Substitutions in a minibinder against Escherichia coli acyl carrier protein

Target, E. coli acyl carrier protein: STIEERVKKIIGEQLGVKQEEVTNNASFVEDLGADSLDTVELVMALEEEFDTEIPDEEAEKITTVQAAIDYINGHQA

Starting minibinder: SVEARKRAIIAESKRLQRPVIDDHRRIFAPKLEAAAGDSELILAILPEYRRELSPALAPIVEEMRRQLREVEQ

In silico complex, binder last:
Amino acid sequence: STIEERVKKIIGEQLGVKQEEVTNNASFVEDLGADSLDTVELVMALEEEFDTEIPDEEAEKITTVQAAIDYINGHQA
Amino acid sequence: SVEARKRAIIAESKRLQRPVIDDHRRIFAPKLEAAAGDSELILAILPEYRRELSPALAPIVEEMRRQLREVEQ
């Protein structure tokens, strides 16, 4: 599956939402029901899936589905 | 199947991670609630949460990765 599909699957699983709700422009907190701790845990789950490390400065910017996709696409090893 | 074994390994890792995450949430959720409306304080708390949680989960994640590598062989 694509990077986008893998990222969206992780987001849905971490936040307990259906894939159809995981739209590219959705905000984790404002649209998908995440609290602030959920966003940290989501970043860690992405690091685990893609075997990468996301610096704190970059993790702070990962607030939407598209931001997560863009980060992973730009930092593939 | 290889895919079913991989899914089982990941599921077991997530199961083991859950109580560690819950323990850390118990500490940090009150801090965030007390910081409601103070965005600078909230932004300082989140890296602290990550710094505490990441090493606590690391042994579980490392074991999961070891098991996944074995399935590929």

Every structure and outcome here was predicted computationally, and no binding was measured.

1. K14->N, in the binder's first helix, made no appreciable difference in silico. K14 had formed a salt bridge with target E48, whereas asparagine found no stable partner. Binder Q17 and I21 also lost their contacts, while binder R51 reached target D56 and binder L32 met target S36, which may have compensated. The starting design remained the parent sequence.

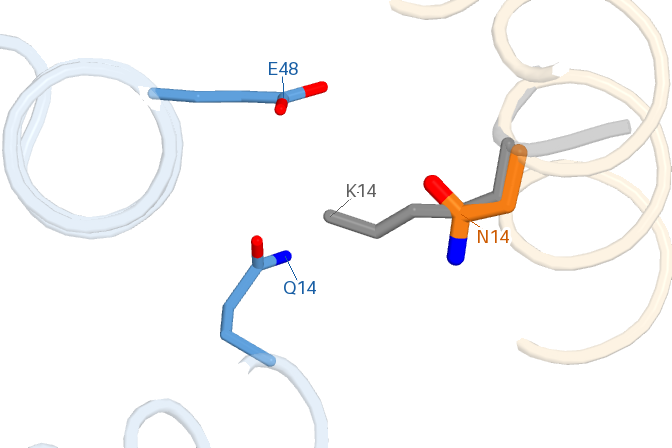
K14->N near target Q14 and E48, with the old side chain in gray, the new one in orange and target residues in blue. Dashes in these pictures mark polar contacts in a single prediction; the text counts only contacts that most of the models share.

2. R50->K/P55->G, both in the second helix, was predicted to stabilize the complex and became the parent sequence. Lysine kept the arginine's packing against target V40 and M44 and its salt bridge to E47, but gave up target D56 and the I54 backbone. Neither residue at binder position 55 made a lasting contact. Binder P47 settled against target D56 and binder R65 paired with target E48, while binder K14, Q17 and I21 lost contacts. These shifts do not readily explain the gain, and this step could not separate the two substitutions.

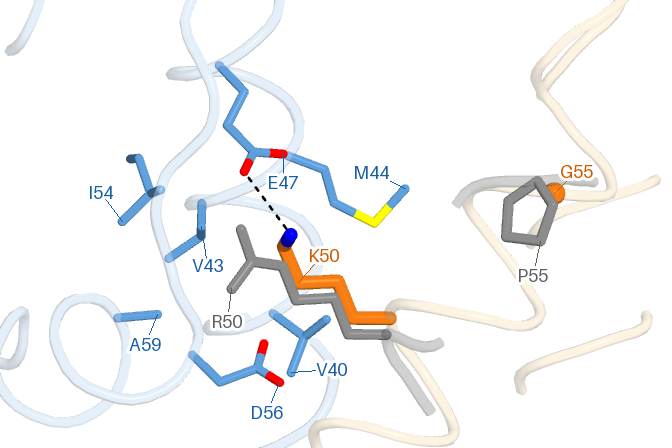
R50->K/P55->G with target V40, V43, M44, E47, I54, D56 and A59.

3. Y49->I/R65->Y, in the second helix, underperformed the parent sequence by a wide margin in silico and was dropped. Isoleucine still touched target L37 and V40 but lost the tyrosine's packing and hydrogen bond with target E41. At binder position 65, a salt bridge to target E48 became a hydrogen bond to its backbone. Binder L43 and L46 also came away from the target, so the helix may have seated less well, though either substitution could be responsible.

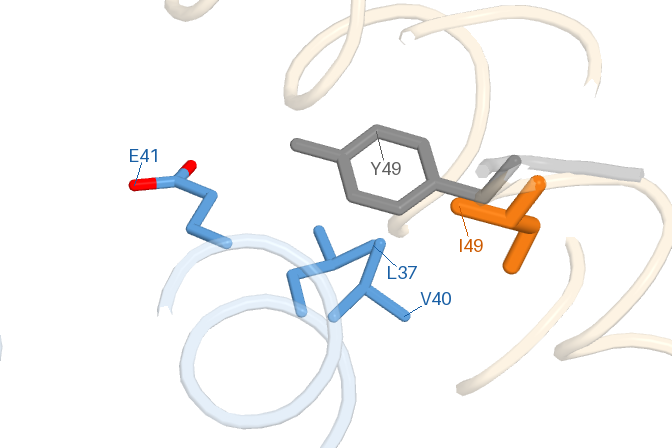
Y49->I beside target L37, V40 and E41.

4. With P47->R, in the second helix, the design slightly outperformed the parent sequence in silico and replaced it. Arginine lay against target D56 as proline had, and added a salt bridge to target E60. A long, positive side chain probably suits this acidic stretch because it can pack and pair charges at once.

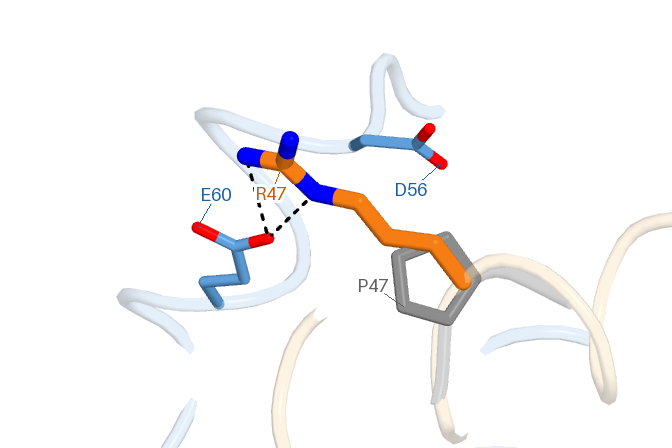
P47->R next to target D56 and E60.

5. M64->K, late in the second helix, was predicted to stabilize the complex slightly and was carried forward. Methionine had only rested against target E48, while lysine kept that packing and added a salt bridge to it. Binder K14 also paired with target E13. The likely benefit was giving the carboxylate of E48 a polar partner.

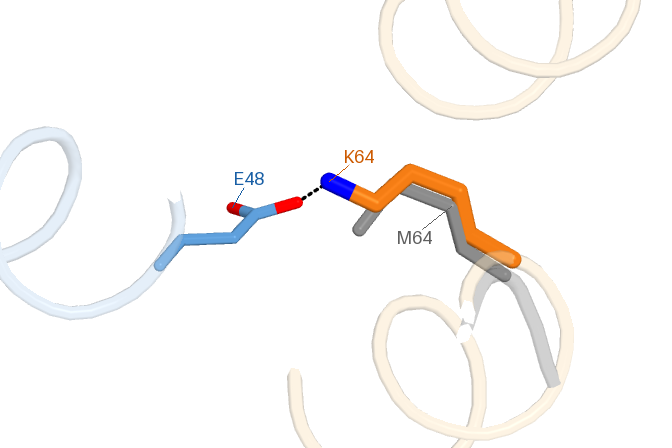
M64->K alongside target E48.

6. D23->A, in the first helix, left the prediction essentially unchanged and was not kept. Neither side chain engaged the target consistently, although binder I21 regained its contact with target E41. Removing a negative charge might seem helpful against such an acidic protein, but at this position it brought no evident benefit.

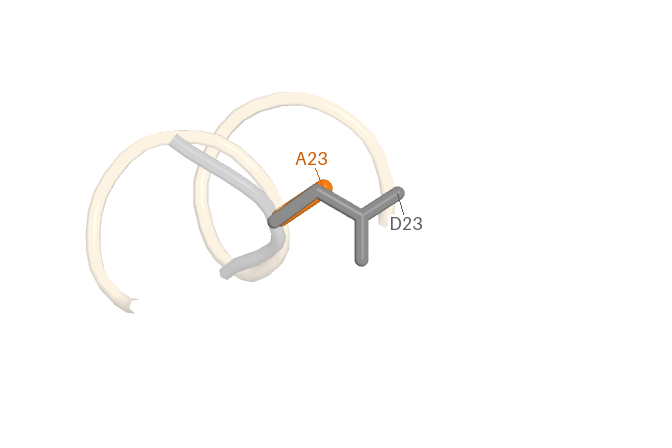
D23->A, with no target residue near enough to be drawn.

7. R65->H, near the end of the second helix, came out level in silico, so the parent sequence stood. The arginine, by then paired with target D51, gave way to a histidine that hydrogen-bonded to target E48, and binder K64 stopped packing against that glutamate. The salt bridge to D51 therefore appeared dispensable.

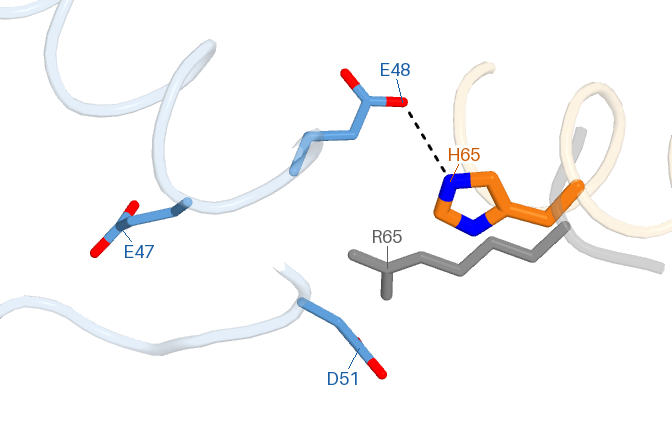
R65->H among target E47, E48 and D51.

8. A29->R/K64->M, with a substitution in each helix, was predicted to destabilize the complex slightly and was set aside. Alanine had only grazed target L37, whereas arginine packed against it and formed a salt bridge with target D35. Methionine forfeited the salt bridge from position 64 to target E48, and binder K14 and V61 lost contacts too. Undoing step 5 could account for the decline, but the effect of R29 alone remained unknown.

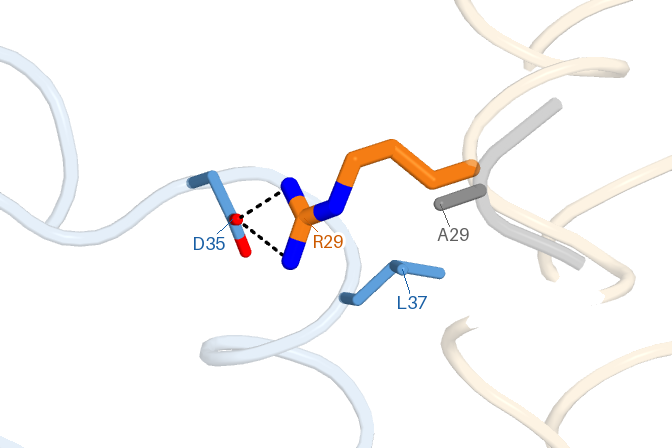
A29->R by target D35 and L37.

9. R25->I/K50->W, in the first and second helices respectively, underperformed severely in silico and was discarded. In the parent sequence, R25 formed salt bridges with target D35, D38 and E41 and leaned on L37, while K50 lay across target V40 and M44 and paired with E47. The variant could not be placed reliably on the target, so its contacts are unknown. Losing positive charge opposite these acidic residues is a plausible cause, as is the bulk of tryptophan, but neither substitution was tested alone.

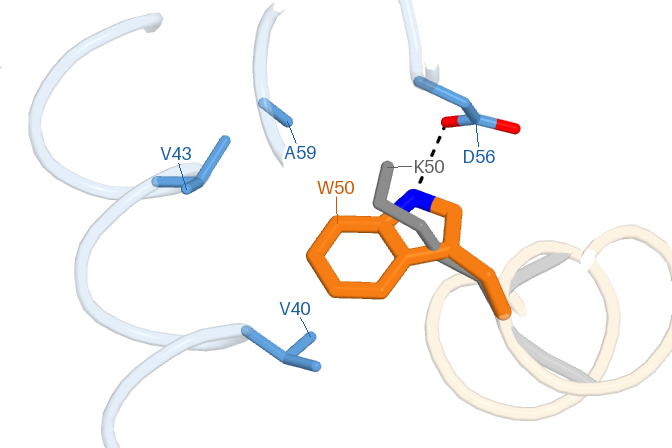
K50->W with target V40, V43, D56 and A59, the old binder superimposed on the new pose.

10. Y49->L, in the second helix, roughly matched the parent sequence in silico and was not adopted. Leucine retained target V40 but lost L37 and E41, including the hydrogen bond. Meanwhile, binder I21 packed against target E41 and binder K50 against target V43, perhaps making up the difference. The tyrosine's hydrogen bond thus seemed optional, which makes its loss an unlikely sole explanation for step 3.

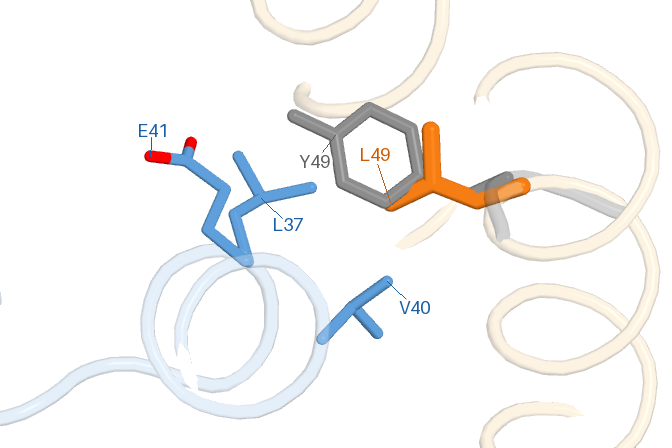
Y49->L facing target L37, V40 and E41.

11. S54->L, midway along the second helix, had a neutral predicted effect, and serine stayed. Serine had scarcely reached target M44, whereas leucine packed against it. Binder R47 gained a salt bridge to target D56, and binder R65 switched from target D51 to E48. Since binder K50 and L53 already covered that methionine, more hydrophobic contact may have had little to add.

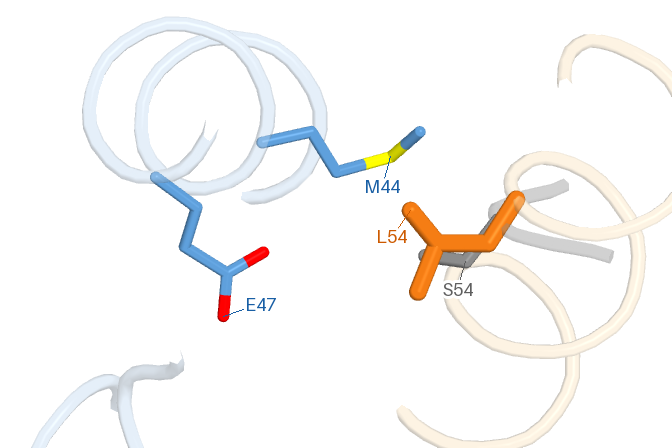
S54->L near target M44 and E47.

12. A29->V/L53->R, in the first and second helices respectively, was predicted to destabilize the complex greatly and was rejected. Valine, like alanine, only brushed target L37. Arginine kept the leucine's contact with target M44 and added a salt bridge to E41, but binder R25 lost target D35 and L37, and binder K14 lost target E13. One reading is that a charge in place of leucine disturbed R25, which shared E41 as a partner, although a role for valine cannot be excluded.

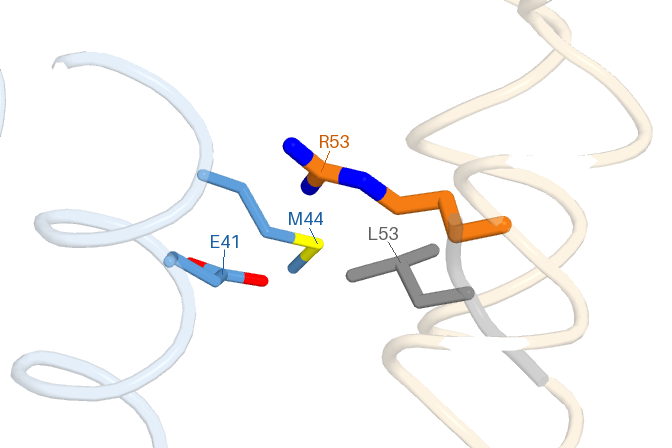
L53->R with target E41 and M44.

13. For K64->Y, late in the second helix, the computed outcome was about even, and the parent sequence kept its lysine. Tyrosine still packed against target E48 and replaced the salt bridge with a hydrogen bond. Taken with the slightly poorer showing of methionine, this suggests that the position benefits from a polar contact with the glutamate, whether charged or not.

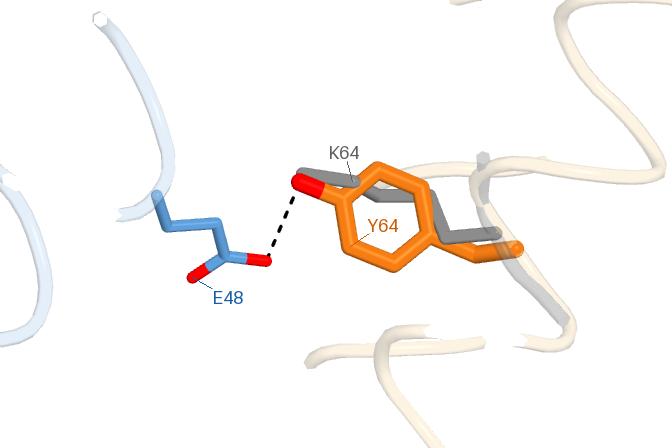
K64->Y beside target E48.

14. Y49->M, in the second helix, slightly underperformed in silico and was not retained. Methionine touched target L37 but let go of V40 and E41. New contacts from binder R18 and I21 to target E41, and from binder K50 to target V43, apparently did not make up for that. Leucine had kept V40 and held level, so that packing may matter, although it was not enough to rescue the isoleucine-containing pair in step 3.

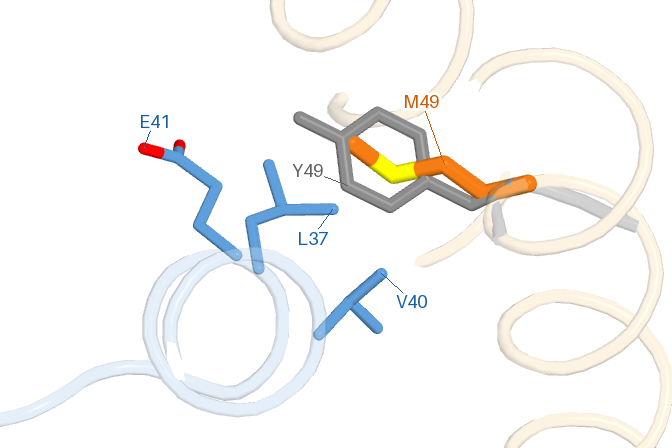
Y49->M opposite target L37, V40 and E41.

15. S54->K, in the middle of the second helix, neither outperformed nor underperformed the parent sequence in silico and was left out. Where serine had just skimmed target M44, lysine formed a salt bridge with target E47. Binder K50 gained target D56, binder R65 moved from target D51 to E48, and binder V61 lost its packing on E48. Target E47 already had a partner in binder K50, so the extra charge may have mostly reshuffled the pairings.

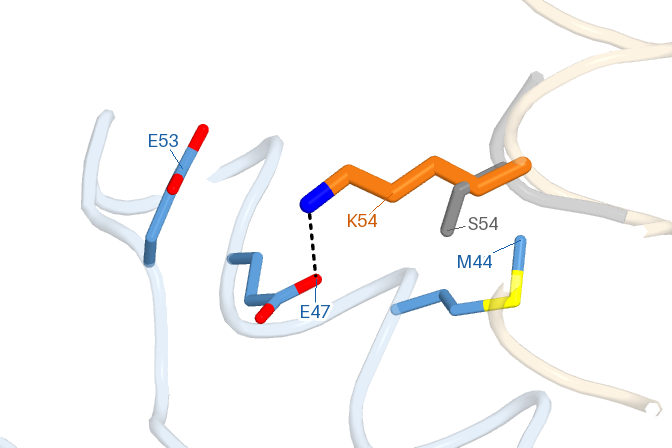
S54->K with target M44, E47 and E53.

16. K50->R, restoring the starting residue in the second helix, produced no clear predicted change, and lysine stayed. Arginine kept target V40, M44 and E47, and recovered the salt bridge to target D56 and the hydrogen bond to the I54 backbone. The extra contacts brought no visible advantage. This tie hints that P55->G contributed to the gain in step 2, though the surrounding sequence had changed since then.

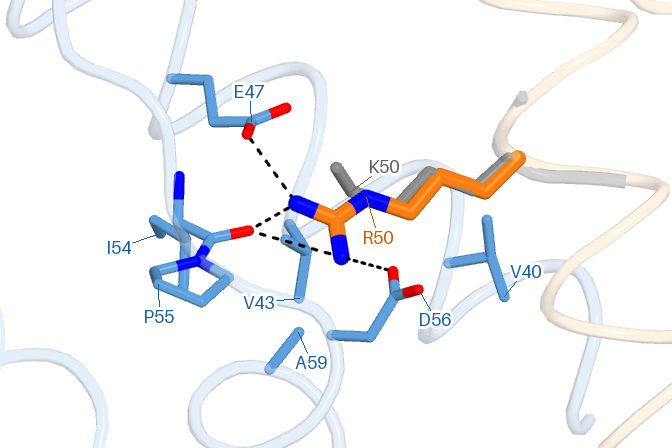
K50->R amid target V40, V43, E47, I54, P55, D56 and A59.

The best design overall was the parent sequence established in step 5, carrying P47->R/R50->K/P55->G/M64->K. It far outperformed the starting design in silico, and its interface was predicted with confidence.

Final minibinder: SVEARKRAIIAESKRLQRPVIDDHRRIFAPKLEAAAGDSELILAILREYKRELSGALAPIVEEKRRQLREVEQ

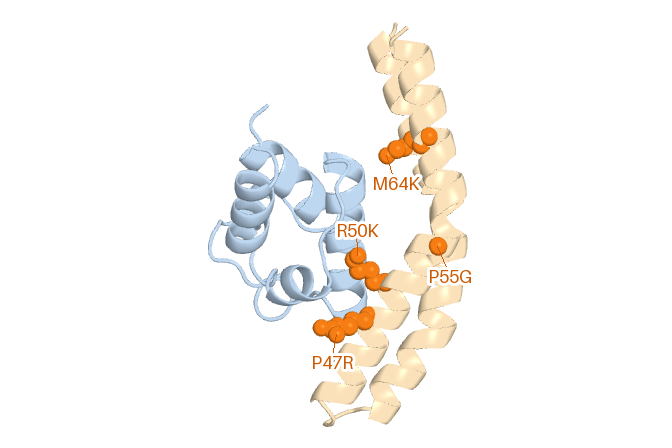
The whole final complex, with the target in pale blue, the binder in pale orange and side chains that differ from the start as orange spheres.

Against this target, the predictions favor a binder that covers the hydrophobic patch of target L37, V40 and M44 and meets the surrounding acidic residues with long, basic side chains. Binder L32, L46, Y49 and L53 supplied the cover, with tyrosine or leucine slightly preferred over methionine at 49. The favored charges are arginine at binder 25 facing target D35, D38 and E41, arginine at binder 47 facing target D56 and E60, and lysine or arginine at binder 50, reaching across the patch to target E47. Binder position 64 did best with a side chain that both packed against target E48 and bonded to it, as lysine and tyrosine did. Glycine at binder 55 is worth keeping, although its role was never isolated.

The predictions argue against Y49->I/R65->Y, R25->I/K50->W and A29->V/L53->R. With the caveat that each was tested as a pair, they suggest avoiding changes that loosen the second helix's packing, make the central basic residues hydrophobic, or put a charge at binder 53. Added contacts at binder 54 brought no predicted gain, so a new contact is best judged by what happens to the rest of the interface.